Editing a nanobody against bacterial ribonuclease HII

The starting design is a nanobody that sits across helices and loops of bacterial ribonuclease HII, an enzyme that cuts RNA in RNA–DNA hybrids. It meets the target with two of its binding loops, CDR2 and CDR3, and a little of its framework.

Target sequence: MTLICGVDEAGRGPLAGPVVAAAVILGKHFPAHLLKDSKKLAPKQRTMLETLIKEQAAGWTVAVVSHQRIDEINILQATMEAMHNAVSQLQKNHPITKALIDGNRSPILSCETETIVKGDDSIPEIMAASILAKVERDRIMVAYDEQWPMYRFAEHKGYPTKAHKEALKQYGPSPIHRLSFRY

Starting nanobody: DVQLVESGGGLVQPGGSLRLSCAASGFTFSDYSMSWFRQAPGKEREFIGAISPSGRFTYYAVSEKGRFTISRDNSKNTLYLQMNSLRPEDTAVYYCAALYIPPSYRGFILLEYWGQGTLVTVSS

Backbone model:
């Protein structure tokens, strides 16, 4: 019997903050058609999809790997760790037989894996994981903006925008800056 | 109780060098990113540089143009700032700081500790 989760991450490119991964089992009764235009949605609408997924998916998890850990093991390995942690946590209550991983690299898992380039465009389980990872990471970055408003994390989410680079020049790196990144 | 104690400040002539130390106690030093700041009289606190918990990665303010080097010795719980080619404009109180965000997603709490500072005076 096959039980499939979809896996995706958010936050590989930013100069600051965590990388977040999610793993999702949608189940047969999930209204998957609601996921297809999610990339075009405003942030509030995307948060509504997060709620739908958390309420109606058969299972889901989110795992966060800090900027400190990213500096210790690099962004690729931290992303793999986040994905591994998300799937492993979900496996505690679900006999997952296969994980569909967005992209071209997979963590080492106890179940079968398949990487799917641009899977967040075509695979509903990966689309759902993409939404959960993105919304959770954005929420974390908004909370950091409240603590250090001079960096404007609510706007750029830690990405190397003009606003972020100007703040770095004026104030130095924030407490959540990825010191291993060369920018 | 957490303490960061800066030392090594003093009077130095222009062109000279100074090495500042920051002795840490009361926390697991190797878990923390560390930073140096300075504050000249009547000015805002200015970032100098930061170093990762392991010491492998550093970040420096562009304005100091390579005159300063940050290092740490985790076996001695000590942060260092080597300052070379000192100028009168470098006169300031120098502070070390430790910042730590626990890895837990549920309750990320910023732990922020500052030293009392050490005065560096660059004067002929």
């Amino acid at each position: 019997m096959t039980l499939i989760c979809g896996v995706d991450e958010a936050g590989r490119g930013p100069l600051a903050g965590p990388v977040v991964a999610a793993a999702v089992i949608l189940g047969k009764h999930f209204p998957a058609h609601l996921l297809k235009d999610s990339k075009k949605l405003a942030p509030k609408q995307r948060t509504m999809l997060e709620t739908l997924i958390k309420e109606q998916a058969a299972g889901w998890t989110v795992a966060v790997v800090s900027h400190q850990r990213i500096d210790e093991i690099n962004i690729l390995q931290a992303t793999m760790e986040a994905m591994h942690n998300a799937v492993s946590q979900l496996q505690k209550n679900h006999p997952i037989t296969k994980a569909l991983i967005d992209g071209n690299r997979s963590p080492i898992l106890s179940c079968e894996t398949e990487t799917i380039v641009k899977g967040d465009d075509s695979i509903p389980e990966i689309m759902a994981a993409s939404i959960l990872a993105k919304v959770e990471r954005d929420r974390i970055m908004v909370a950091y903006d409240e603590q250090w408003p001079m960096y404007r994390f609510a706007e750029h989410k830690g990405y190397p925008t003009k606003a972020h680079k100007e703040a770095l020049k004026q104030y130095g790196p924030s407490p959540i800056h990825r010191l291993s990144f060369r920018y | 109780d957490v303490q960061l104690v800066e030392s090594g400040g003093g009077l130095v002539q222009p062109g000279g060098s100074l090495r500042l130390s920051c002795a840490a106690s009361g926390f697991t030093f190797s878990d923390y990113s560390m930073s140096w700041f300075r504050q000249a009289p009547g000015k805002e606190r200015e970032f100098i540089g930061a170093i990762s918990p392991s010491g492998r990665f550093t970040y420096y303010a562009v304005s100091e143009k390579g005159r300063f080097t940050i290092s740490r010795d985790n076996s001695k719980n000590t942060l260092y700032l080597q300052m070379n080619s000192l100028r009168p404009e470098d006169t300031a109180v120098y502070y070390c700081a430790a910042l730590y965000i626990p890895p837990s997603y549920r309750g990320f709490i910023l732990l922020e500790y500052w030293g009392q500072g050490t005065l560096v005076t660059v004067s002929s």

Residues are numbered sequentially along each chain, not by an antibody scheme. Every structure here, and every verdict on whether an edit helps, hurts or preserves binding, is computed rather than measured.

In CDR3, Y105 and F108 lie against a target surface that includes V64, I140, A143 and Y144, while L99, I101 and L110 gather around the target's W148, P175 and I176. Framework F47 and CDR2's Y59 rest on target P173. Also in CDR2, F57 covers target L179 and S180, and R56 hydrogen-bonds to the backbone of target E72. Each mutant is built from, and compared with, the best design so far, called the template.

Following I101V/G107P/L110P, the target is predicted to be bound far better than by the starting design. The smaller V101 trades the target's H67 and W148 for Y144 and P175, keeping I176. P110 stays on target W148 and exchanges P175 for Q147, while position 107 has no steady contact before or after. Elsewhere, the binder's F57 gains target D71, and Y105 gains a hydrogen bond to the backbone of target H67. Prolines restrict the backbone and may hold CDR3 in a shape that fits, though no one edit can take the credit. This mutant becomes the template.

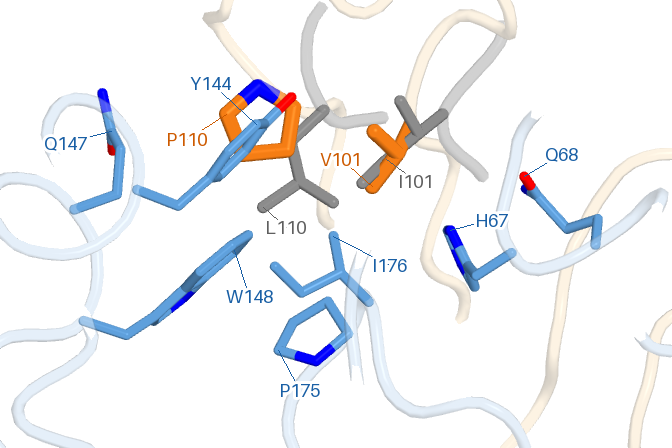
I101V and L110P, with old side chains in gray, new ones in orange, and target residues including Y144, Q147, W148 and P175 in blue. Only one of the repeated predictions is pictured each time, with dashes for its possible hydrogen bonds; the description keeps to bonds found in a majority of the models.

When introduced into this template, F57R/L99V/V101I greatly impairs predicted binding. The mutant cannot be placed reliably, so its contacts are unknown. The edits put a charge where a ring lay on target L179, shorten the side chain against target P175, and enlarge the one beside target Y144 and I176. Any of these could be responsible.

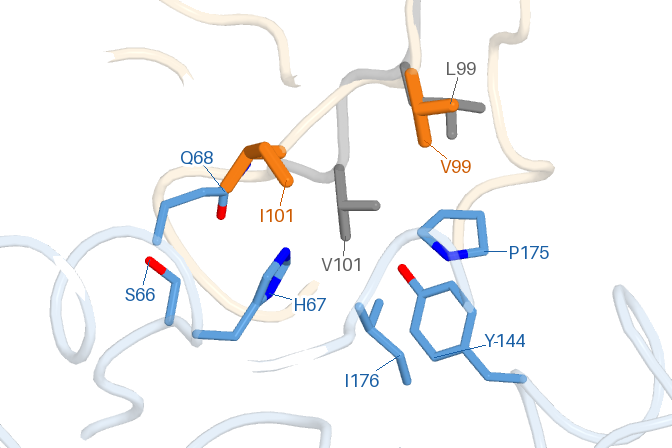
V101I and L99V, overlaid on the template's pose, near target H67, Y144, P175 and I176.

What F57M does to modelled binding is weaken it sharply. Phenylalanine lies against the target's D71, L179 and S180, whereas with methionine no dependable arrangement emerges. Both are hydrophobic, so the site seems to need something more, probably the broad, rigid face of the ring.

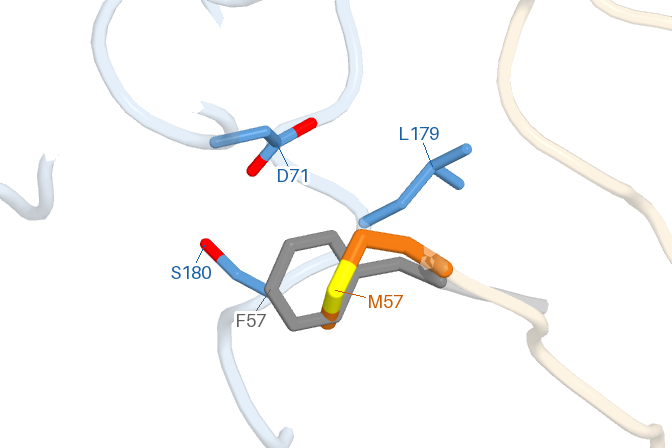
F57M beside target D71, L179 and S180.

With Y105G, the target is expected to be held far less well than by the template. The tyrosine touches target P18, V64, S66, I140 and Y144 and hydrogen-bonds to H67. Glycine, with no side chain, only grazes V64, and may also loosen the loop. A new contact between the binder's A50 and target L179 does not make up the loss.

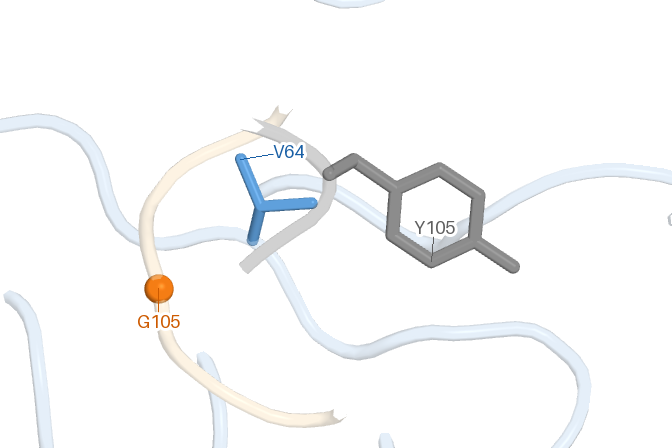
Y105G near target V64, with the template overlaid on the mutant's pose.

Introducing Y59E severely impairs computed binding. In the template, the tyrosine rests on the target's P173 and L179, but the glutamate version has no trustworthy placement. A carboxylate is costly to strip of water and is likely a poor partner for these nonpolar side chains.

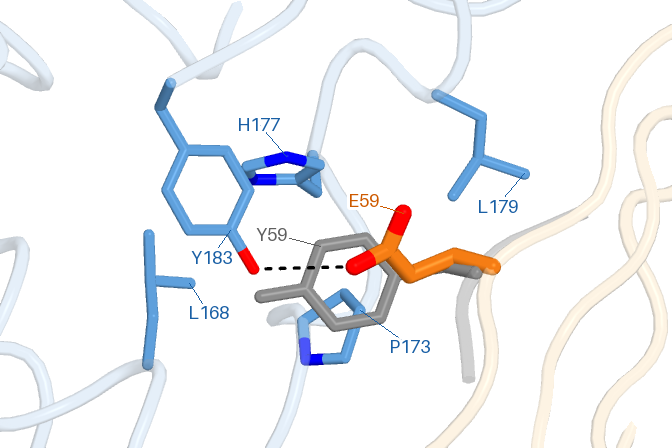
Y59E among target L168, P173, H177, L179 and Y183.

What S104E does is weaken predicted binding, though less drastically. Serine only brushes target V64, and glutamate finds no lasting partner. The binder's A50 gains target L179, and the backbone of its F108 gains a hydrogen bond to target Q147. However, its Y105 loses target P18, S66 and the bond to the H67 backbone, so the cost may come from unseating this neighbour.

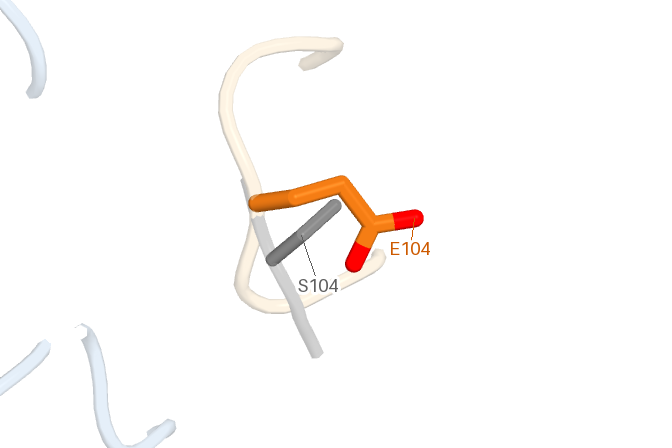
S104E, with no target residue near enough to be drawn.

Following V101I/R106V/P110I, modelled binding falls far below the template's, and the nanobody's position becomes uncertain. In the template, R106 forms a salt bridge with target E136, although it also sits near the like charge of target R139. Valine cannot make that bridge. The other edits add bulk beside target I176 and remove the proline lying on target Q147 and W148, and their effects cannot be separated.

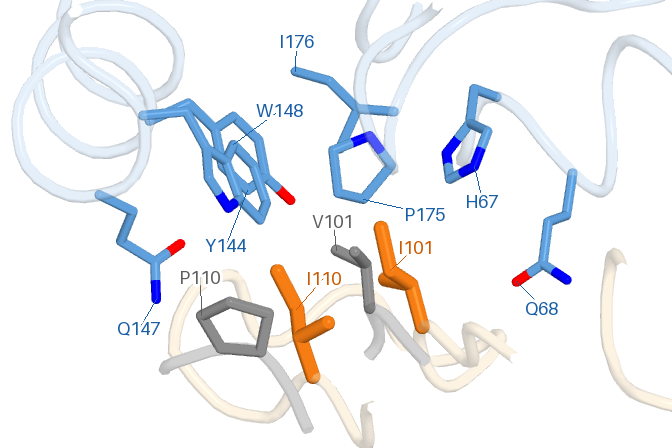
V101I and P110I with target residues including Y144, Q147, W148 and I176.

Placed in the template, F57R/P103A/F108W greatly reduces expected binding. There is no reliable complex to inspect. Arginine again replaces the ring on target L179, alanine frees a backbone that proline constrained, and tryptophan needs more room than phenylalanine against target A143 and Y144. Each is a plausible liability.

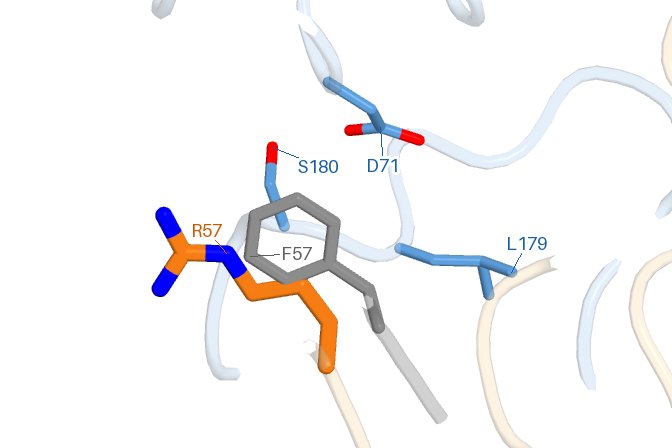
F57R beside target D71, L179 and S180.

The effect of P103D is to weaken predicted binding a great deal. Proline only skims the target's V64 and S66, and aspartate actually adds a hydrogen bond to S66. But the binder's Y105 loses its contacts with target P18 and S66 and its bond to the H67 backbone. The proline may matter chiefly for positioning that tyrosine, a job worth more than the new bond.

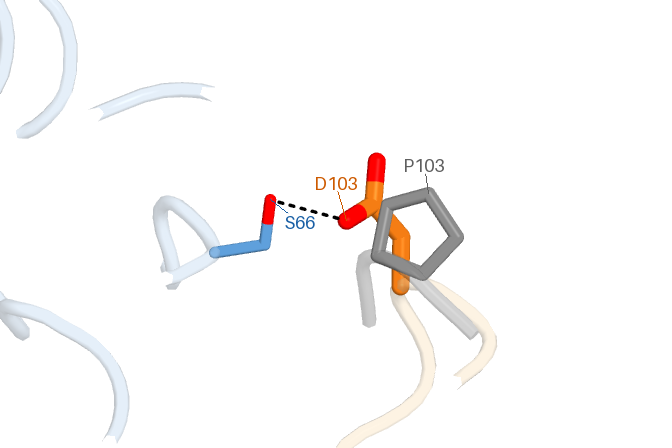
P103D next to target S66.

After V101I/R106K/F108Y, the target is predicted to be bound far more weakly than by the template. The edits look mild: an extra carbon near target I176, a different positive side chain where arginine paired with target E136, and a hydroxyl on the ring at target A143 and Y144. Yet no convincing placement results, so contacts cannot say which is at fault.

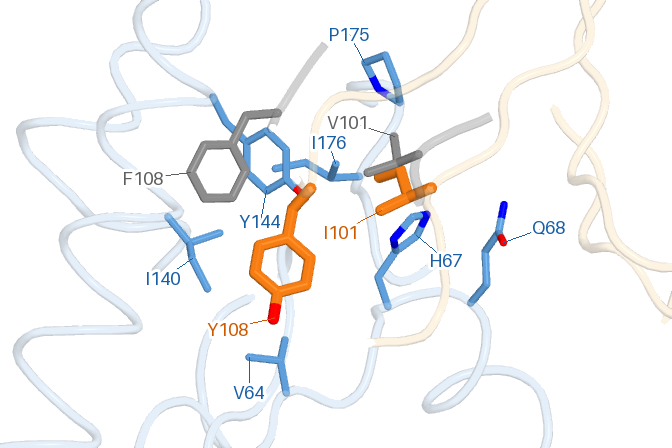
V101I and F108Y with target residues including H67, I140, Y144 and I176.

When introduced alone, Y105N badly impairs modelled binding and leaves the complex ill defined. Asparagine can make hydrogen bonds, but it is probably too short and polar to replace a ring that spans the target's P18, V64, I140 and Y144. Like glycine, it points to a need for a large side chain here.

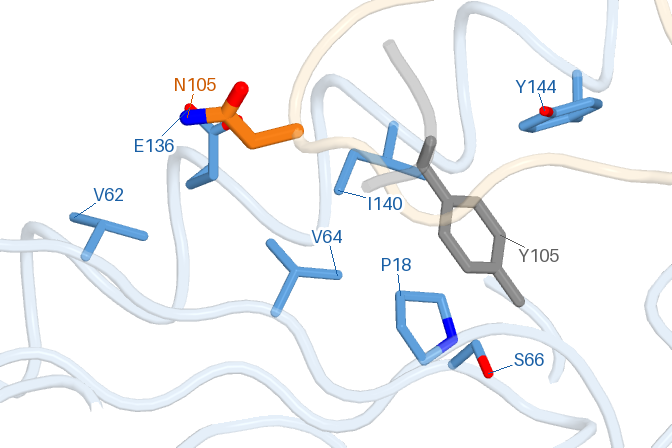
Y105N, overlaid on the template's pose, among target residues including P18, V64, I140 and Y144.

What A50I/F57Q/P103E does to computed binding is weaken it steeply, again without a credible placement. Isoleucine adds bulk where alanine just reached target P173, glutamine puts a polar group in place of the ring on target L179, and glutamate replaces the proline near target S66. The result agrees with the single edits at binder positions 57 and 103, but says little about A50I itself.

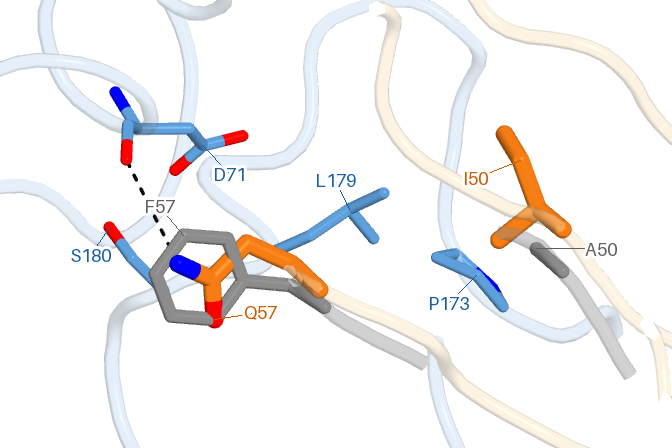
F57Q and A50I near target D71, P173, L179 and S180.

Following P103I, expected binding is far poorer than the template's. The proline's light touch on target V64 and S66 gives way to no steady contact, and the binder's Y105 loses its hydrogen bonding to target H67. A hydrophobic replacement thus disturbs the same tyrosine as a charged one, which suggests that proline's hold on the backbone is what counts.

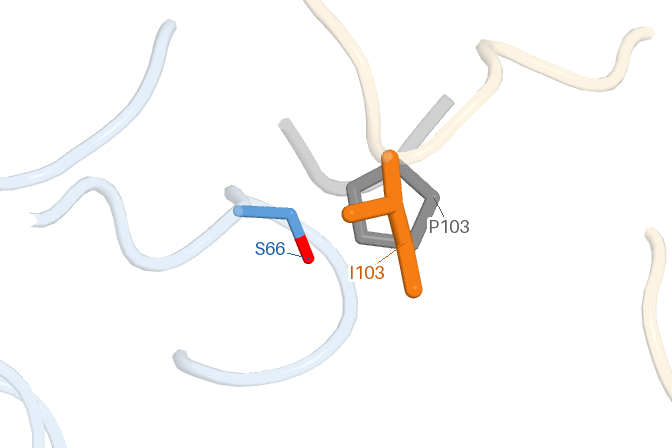
P103I next to target S66.

When introduced into the template, L99I improves predicted binding. Both leucine and isoleucine rest on target P175, so the contacts do not explain the gain. Isoleucine is the same size but branches closer to the backbone, which might steady the base of CDR3 or fit the proline ring more snugly. The edit is carried into the new template.

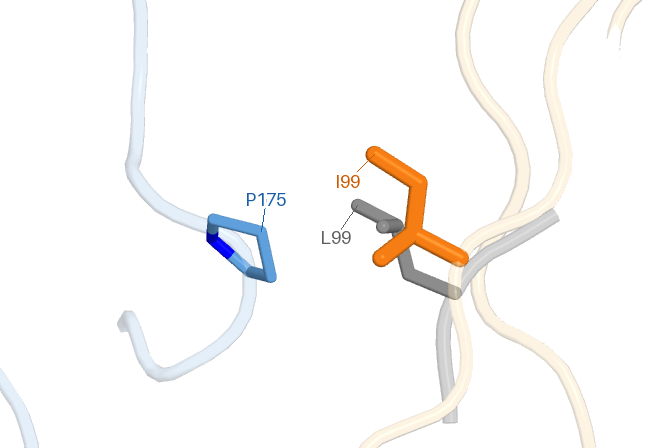
L99I beside target P175.

What F108Y does to this template's modelled binding is weaken it greatly. Phenylalanine sits on the target's A143 and Y144, while tyrosine leaves them and barely reaches Q147. In CDR2, F57 also loses target D71 and Y59 loses target H177. The added hydroxyl may lack room or a polar partner, displacing the ring and shifting the wider interface. The edit is not kept.

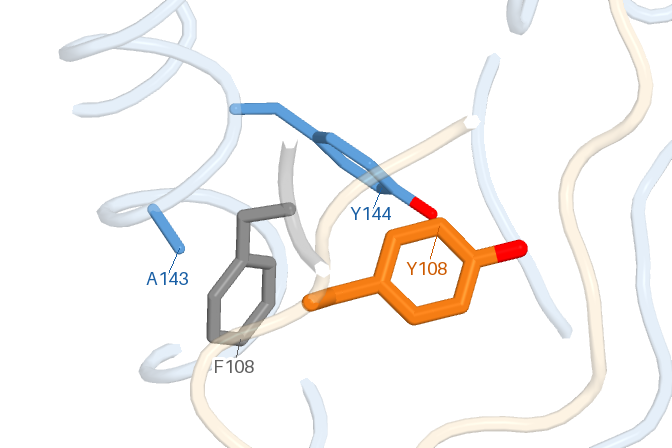
F108Y beside target A143 and Y144.

The best design overall is therefore L99I/I101V/G107P/L110P. It is predicted to bind far better than the start, with moderate confidence in the modelled interface.

Final nanobody: DVQLVESGGGLVQPGGSLRLSCAASGFTFSDYSMSWFRQAPGKEREFIGAISPSGRFTYYAVSEKGRFTISRDNSKNTLYLQMNSLRPEDTAVYYCAAIYVPPSYRPFIPLEYWGQGTLVTVSS

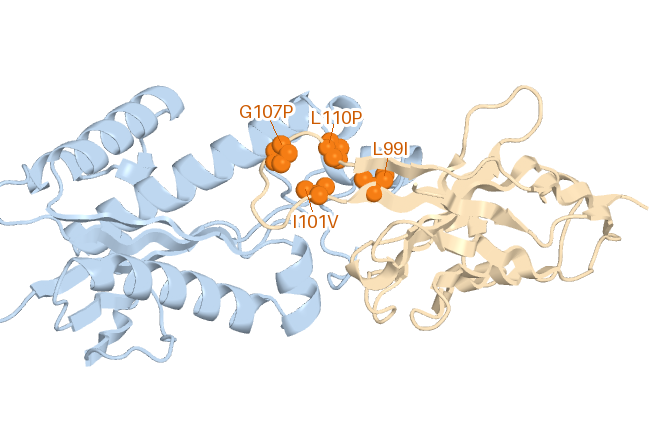
The whole final complex, with the target in pale blue, the binder in pale orange and the side chains that differ from the start as orange spheres.

Against this target, the predictions favor aromatic side chains at binder positions 57, 59, 105 and 108. F57 covers target D71, L179 and S180, and Y59 lies on target P173, H177 and Y183. Y105 spans the target surface around V64 and I140 while hydrogen-bonding to H67, and F108 presents a ring without a hydroxyl to target A143 and Y144. The binder's F47 and R56 also make contact, but their importance is untested.

The predictions also favor compact nonpolar residues in what is probably a stiff CDR3: I99 on target P175, V101 by target H67, Y144 and I176, and P110 on target Q147 and W148, with prolines at binder positions 103 and 107. The support for V101, P107 and P110 applies to them as a group. The edits to avoid are those that swap the rings for small, flexible or charged side chains, add a hydroxyl at 108, or risk unseating Y105 by replacing P103 or putting glutamate at 104.